# Fitting a nanobody to a RelE/ParE family toxin

Our starting design is a 125-residue nanobody that sits against helices and neighboring strands of a type II toxin-antitoxin system RelE/ParE family toxin from Varibaculum.

Target: MLIRFSSTKLQKSCSTQANRKRAYGSQIANSLRLRLAELQYAENMNNLLQGTGKWERLTGNFASHWSARLSGNWRLIVRPGNTTRQIEVVVEVVDIRDYH

Starting nanobody: QLQLQESGPGLVKPSETLSLTCTVSGGSVSIGRYGWGWIRQPPGKGLEWIGHIFVNGLQFYNPSLENRVTISVDTSKNQFSLKLSSVTAADTAVYYCARVVYAGAFGGEVSFDYRGQGTLVTVSS

Co-folded model of the target and the binder:
């Protein structure tokens, strides 16, 4: 899918392994690299549910959002974006946060 | 029809930086859906994924090479490049530029739909 970021801070934090480690530490950076690769190569959001990345659709107030586990407590939060002029499926990285 | 062509020196001295450029024609490196990257094949060995980059700034490198590798994109020239620092004889290989369709984040499986012809780089005194 075509990946977009909700902020330039998220885009920078996700860009390189060095930046991922600086922002989140080595364990989360390794998981984040895997989850970003899955987003990039998946054809659509439903492909994510069938993978090994523990992607799940959120409920309640976040029903339009999906999450992947980065560690015991940390999550990568995404949502479907608008289709491009080339009819590409878009996903937006919304947040990377601690859920304790 | 998309075409990729490697260019750069075929001979590099030990401890120096290997530098290659891939020129893309019949398509654009600016398409954010695609990864642009490098693969190599040492003599008598299989293909080894080096890394790839997306124009949104996402970068993925083989962990065994990560501290020596830089991949960059020049959208104005429709090119992307490889720099591999501190080379040794072990870095002698045929180097290919490629449009990457799938790669494991830790350099597991790599699949591509377009690849250059390859260029031999020899590391020798």
């Amino acid at each position: 899918m075509l990946i977009r970021f909700s902020s330039t801070k998220l885009q920078k934090s996700c860009s390189t392994q060095a930046n991922r480690k600086r922002a989140y530490g080595s364990q989360i950076a390794n998981s984040l690299r895997l989850r970003l690769a899955e987003l990039q190569y998946a054809e659509n959001m439903n492909n994510l549910l069938q993978g090994t990345g523990k992607w799940e659709r959120l409920t309640g107030n976040f029903a339009s959002h999906w999450s992947a586990r980065l560690s015991g407590n940390w999550r990568l939060i995404v949502r479907p974006g608008n289709t491009t002029r080339q009819i590409e499926v878009v996903v937006e990285v919304v947040d990377i946060r601690d859920y304790h | 029809q998309l075409q990729l062509q490697e260019s750069g020196p075929g001979l590099v001295k030990p401890s120096e930086t290997l530098s290659l450029t891939c020129t893309v024609s019949g398509g654009s490196v600016s398409i954010g859906r695609y990864g642009w990257g490098w693969i190599r094949q040492p003599p008598g060995k299989g293909l080894e994924w080096i890394g790839h980059i997306f124009v949104n700034g996402l970068q993925f490198y083989n962990p065994s090479l990560e501290n020596r590798v830089t991949i960059s994109v020049d959208t104005s020239k429709n090119q992307f490049s490889l720099k591999l620092s501190s080379v040794t004889a072990a870095d002698t290989a045929v180097y290919y530029c490629a449009r990457v369709v799938y790669a494991g984040a830790f350099g597991g499986e790599v699949s591509f739909d377009y690849r250059g012809q390859g260029t031999l780089v020899t590391v020798s005194s």

Numbering runs sequentially along each chain, without an antibody scheme. In the binder's CDR2, Phe54 rests on target Gln40 and Tyr41, Leu58 on target Phe5 and Cys14, and Phe60 on target Arg33, Leu36 and Ala37. CDR1 hydrogen-bonds to target Gln40 through its backbone, while CDR3 lays Tyr102 against target Tyr41.

All structures here are modeled, so every binding effect is a prediction, not a measurement. We compare each mutant with the template, the best design so far.

## V101L

Would I regret ordering V101L? Not really: predicted binding is about the same, and the template stays. Either side chain only grazes target Tyr41, which may explain the tolerance, although binder His52 loses its hydrogen bond to that ring.

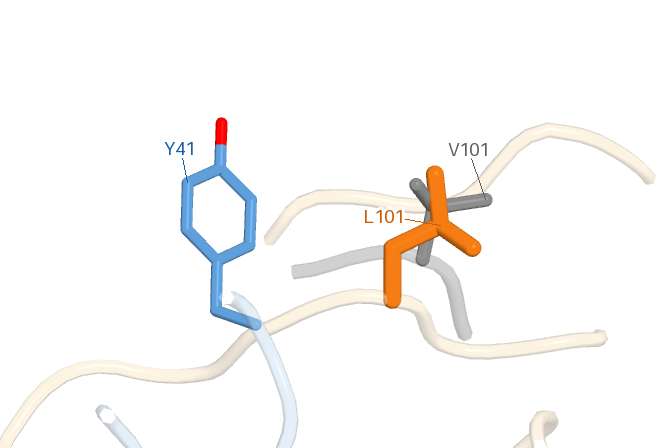
V101L beside target Tyr41, with the old side chain gray, the new one orange and the target blue. Only one of the repeated predictions is pictured each time, with dashes for its possible hydrogen bonds; only those that persist from model to model count as bonds in the text.

## R33N+N56L

Do we keep or toss R33N+N56L? Toss; modeled binding is far worse. Both new residues lean on target Leu2, but binder position 33 gives up target Gln40 and Glu88, and position 56 loses its hydrogen bond to target Ile3's backbone. We cannot apportion the blame.

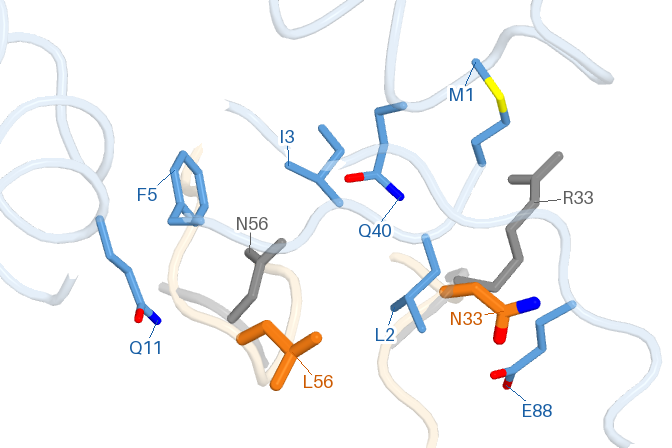
R33N+N56L with target Leu2, Ile3, Gln40 and Glu88.

## N56D+F60Y

Plainly, does N56D+F60Y help or harm? It harms predicted binding badly. Binder Asn56 bonds to target Ile3 and binder Phe60 covers a helix in the template, whereas the mutant finds no reliable placement. The new charge, the added hydroxyl or both could be responsible.

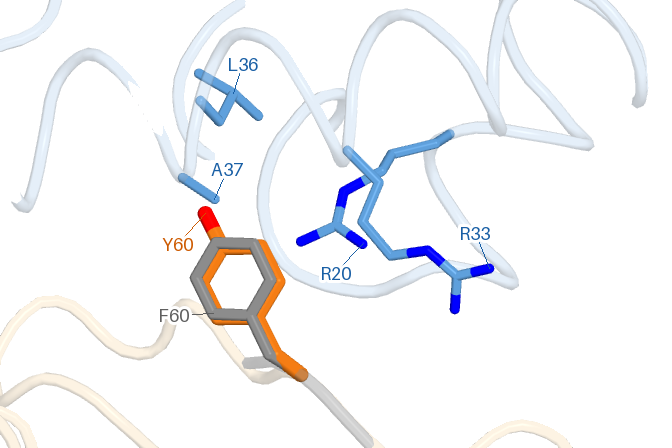
F60Y overlaid on the earlier pose, near target Arg33, Leu36 and Ala37.

## V100N

Is V100N an order I'd regret? No, predicted binding improves, and this becomes the template. Valine hardly reaches target Tyr41; asparagine both rests against it and hydrogen-bonds to it. A polar partner for the tyrosine apparently outweighs binder Arg33's lost contacts with target Gln40 and Glu88.

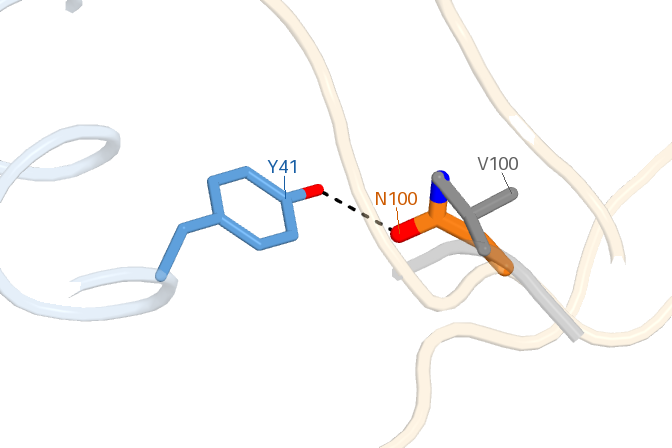
V100N beside target Tyr41.

## F54N

F54N: keep or toss? Toss; computed binding falls sharply. Phenylalanine lies across target Gln40 and Tyr41, and with asparagine no dependable pose emerges. A small amide probably cannot replace the ring's broad surface.

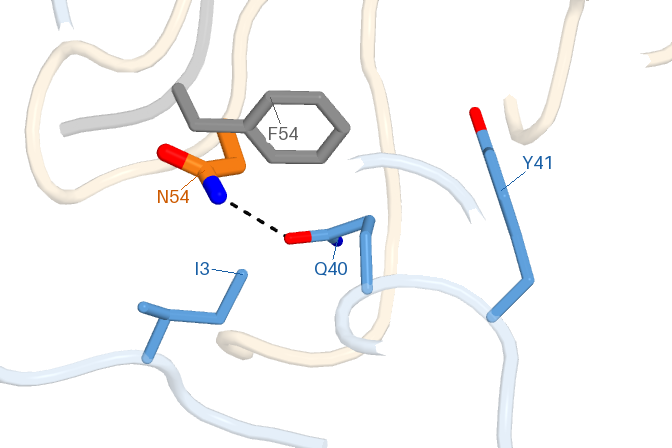
F54N with target Ile3, Gln40 and Tyr41.

## A103V

Does A103V help or harm? It harms predicted binding, so alanine stays. Both residues touch target Tyr41, leaving the contacts uninformative. Perhaps branched valine is too bulky here.

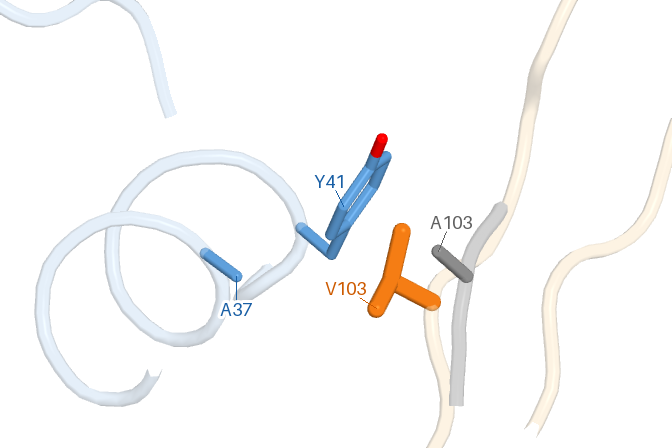
A103V with target Ala37 and Tyr41.

## N56S

Would I be sorry to have ordered N56S? No, modeled binding improves, and we carry it forward. Serine trades the hydrogen bond to target Ile3 for packing against it and keeps the backbone bond to target Gln11. Binder Gly32 gains a backbone bond to target Glu88. The shorter side chain may let the loops settle more comfortably.

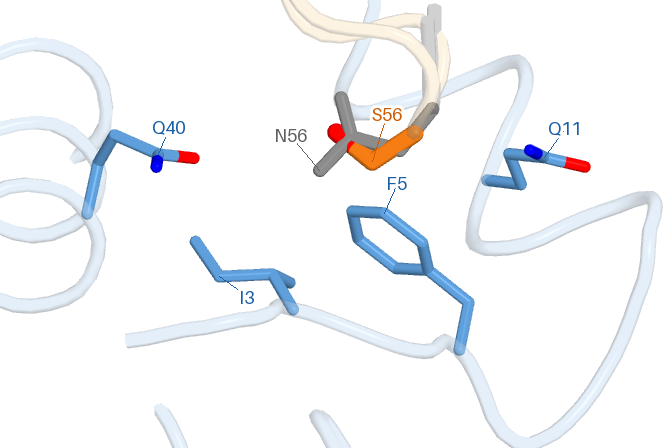
N56S with target Ile3, Phe5 and Gln11.

## R33Y+G57N

Should R33Y+G57N stay or go? Stay; predicted binding improves, giving a new template. Binder Arg33, by now backbone-bonded to target Glu88, gives way to a tyrosine that covers target Met1 and Leu2 and hydrogen-bonds to target Val89's backbone. Binder position 57 only skims target Gln11 and Ser15 either way. Tyrosine's ring and hydroxyl seem suited to its patch, but neither mutation is tested alone.

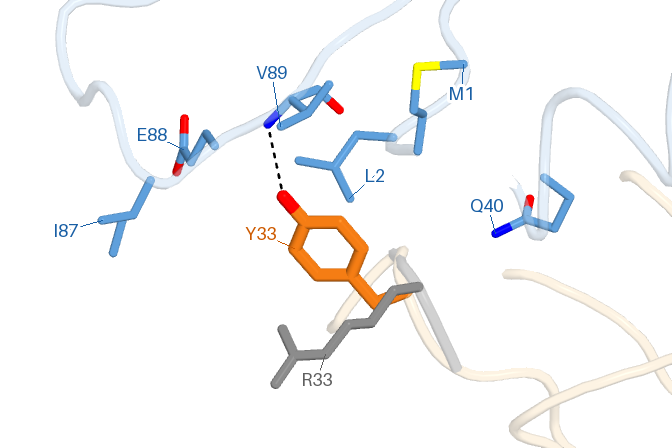
R33Y with target Met1, Leu2, Glu88 and Val89.

## L58E

Is L58E a help or a harm? A severe harm to expected binding. Binder Leu58 now sits against target Leu36, and the glutamate mutant cannot be placed with confidence. Burying a charge beside a hydrophobic side chain is the likely cost.

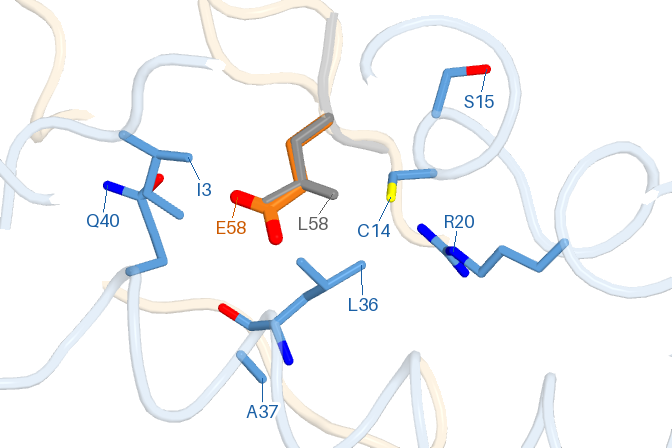
L58E overlaid on the earlier pose, near target Cys14, Arg20 and Leu36.

## Y33K+N100F

Would I regret ordering Y33K+N100F? Probably; predicted binding is much weaker. Binder Lys33 abandons target Met1, Leu2 and Val89, while binder Phe100 loses the hold on target Tyr41 and finds no stable partner. Either loss could matter.

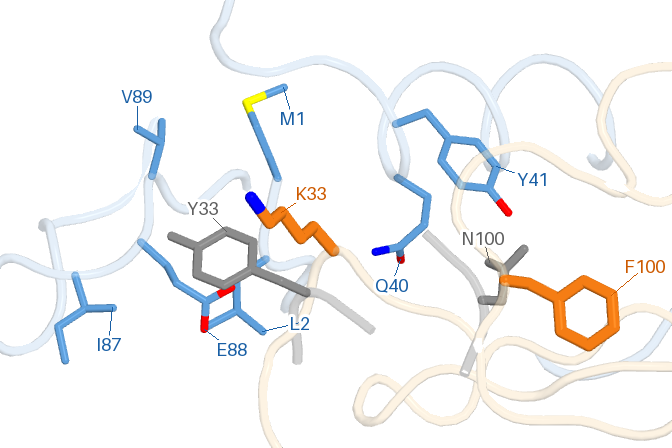
Y33K+N100F with target Met1, Leu2, Tyr41 and Val89.

## G32S+N57G

G32S+N57G: keep or toss? Toss; modeled binding drops steeply. Binder Ser32 keeps the backbone bond to target Gln40 and adds contacts with target Leu2 and Glu88, while position 57 remains marginal. However, binder Tyr33 leaves target Leu2, and binder Tyr102 leaves target Tyr41. Serine may displace its neighbor, though the reversion at 57 could contribute.

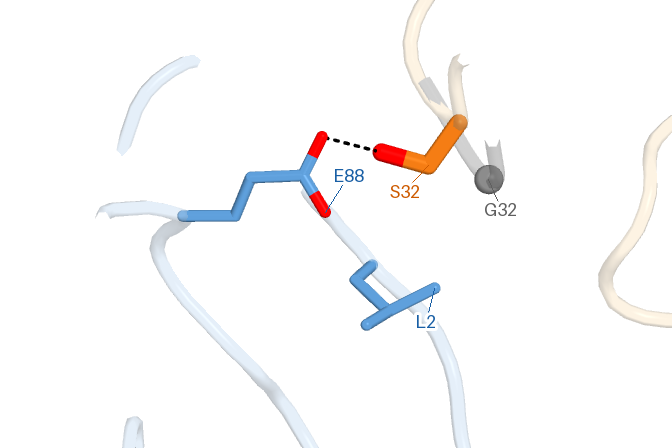
G32S with target Leu2 and Glu88.

## A103G

Plainly, does A103G help or harm? Neither, really, by prediction, so the template stands. Alanine's packing against target Tyr41 becomes a backbone hydrogen bond. Binder Phe106 gains contact with target Ala37, Glu38 and Tyr41, while binder Phe60 loses target Leu36. These exchanges seem to cancel.

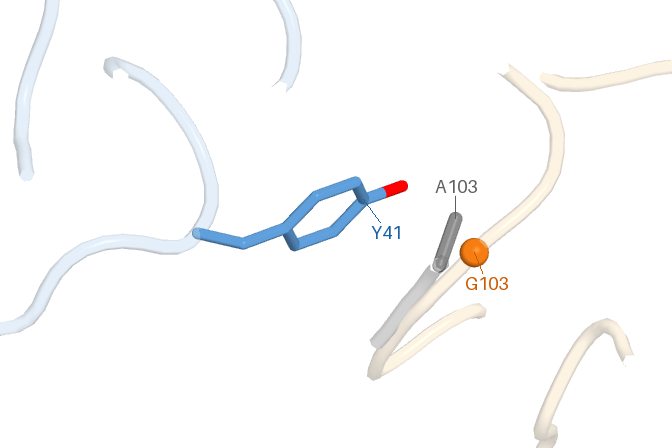
A103G beside target Tyr41.

## G32E

Is G32E something I'd regret ordering? Probably; computed binding is far worse. Glutamate touches target Leu2 and forms a salt bridge with target Arg4, but glycine's backbone bond to target Gln40 disappears. The pose shifts, and binder Tyr33 loses target Met1 and Val89. The salt bridge apparently cannot repay that disruption.

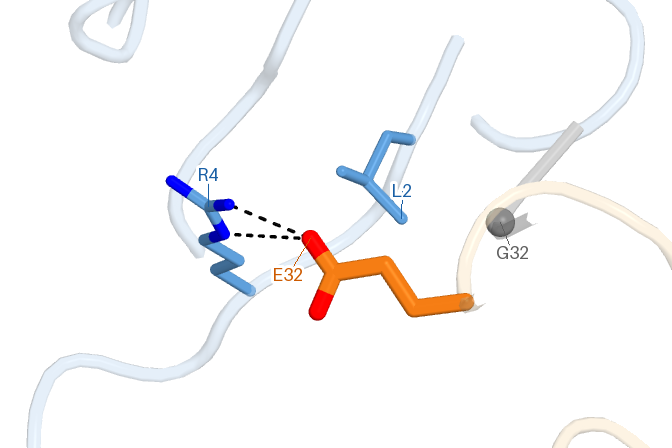
G32E with target Leu2 and Arg4.

## Y102I

Do we keep or toss Y102I? Toss; predicted binding suffers greatly. Isoleucine still touches target Tyr41, but binder Phe54 no longer does, and binder Gly32 and Leu58 release target Gln40 and Leu36, respectively. The aromatic ring may help seat the wider interface.

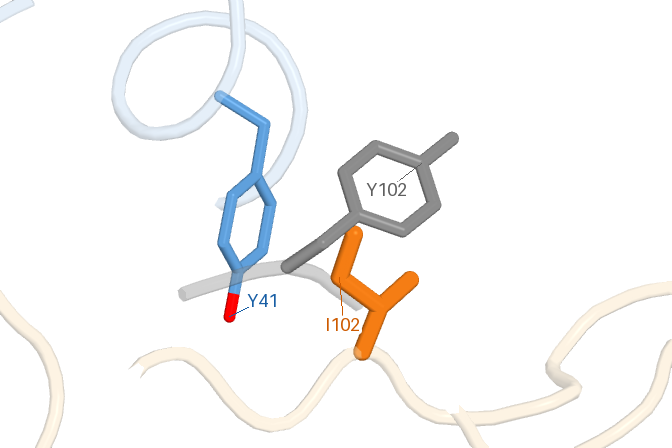
Y102I beside target Tyr41.

## Q59R

Does Q59R help or hurt? It hurts modeled binding severely. Arginine preserves glutamine's backbone bonds to target Ser15 and Arg20 and its packing against target Thr16, so local contacts offer no explanation. Farther off, binder Tyr33 loses target Leu2 and binder Ala103 loses target Tyr41. Repulsion from target Arg20 is one possibility.

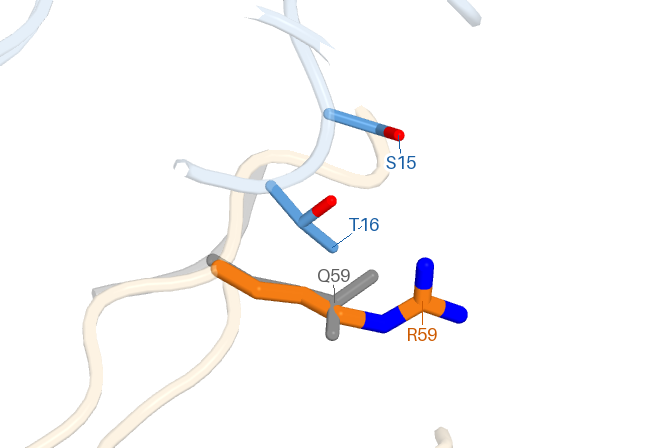
Q59R with target Ser15 and Thr16.

## F54D

Would I regret an order for F54D? Probably; predicted binding is far poorer. With the ring gone from target Gln40 and Tyr41, no trustworthy pose remains. Neutral asparagine fares similarly, suggesting that lost packing matters even without added charge.

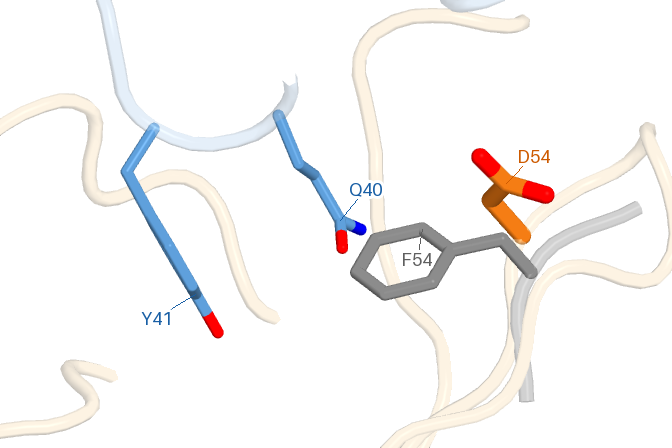
F54D with target Gln40 and Tyr41.

## F60N+Y102K

F60N+Y102K: keep or toss? Toss; expected binding worsens. Binder Asn60 only brushes target Arg20 and Arg33 where phenylalanine covered the helix, though binder Lys102 still meets target Tyr41. Binder Tyr33 also swaps its partners for target Tyr41 and Glu88. Losing either ring could be the cause.

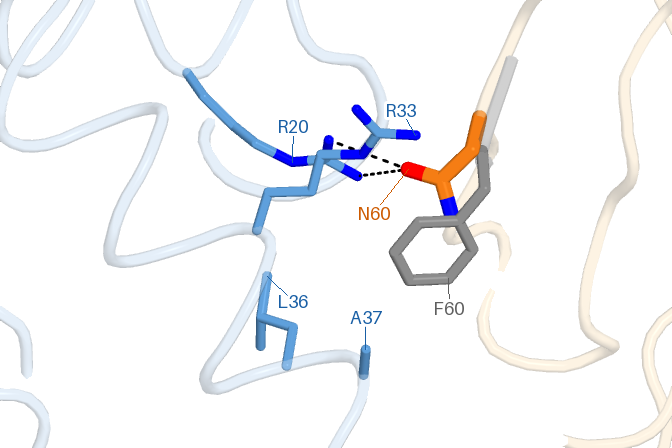
F60N with target Arg20, Arg33, Leu36 and Ala37.

## What this target wants

The best design carries R33Y+N56S+G57N+V100N. It is predicted to bind far better than the start, with a confidently modeled interface.

Final nanobody: QLQLQESGPGLVKPSETLSLTCTVSGGSVSIGYYGWGWIRQPPGKGLEWIGHIFVSNLQFYNPSLENRVTISVDTSKNQFSLKLSSVTAADTAVYYCARNVYAGAFGGEVSFDYRGQGTLVTVSS

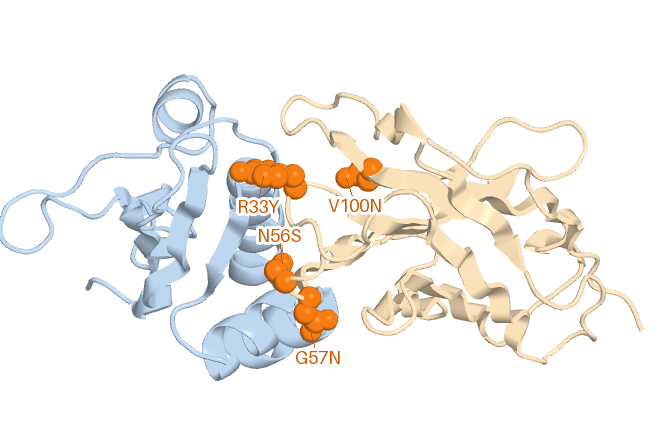
The final complex, with the target pale blue, the binder pale orange and the side chains changed from the start as orange spheres.

The predictions favor surrounding target Tyr41 with the binder's aromatic Phe54 and Tyr102, hydrogen-bonding His52 and Asn100, and a small residue at 103. They favor hydrophobic binder Leu58 and Phe60 against target Leu36, a short serine at binder position 56, and glutamine at 59. In CDR1, they prefer glycine at 32 beside a Tyr33 that reaches the target's N-terminus, although that tyrosine's benefit is seen only together with Asn57.

On the binder, they discourage small polar replacements for Phe54, glutamate at 32 or 58, arginine at 59, isoleucine at 102 and valine at 103. Even a new salt bridge can accompany weaker predicted binding, so judge each mutation by what happens across the whole interface.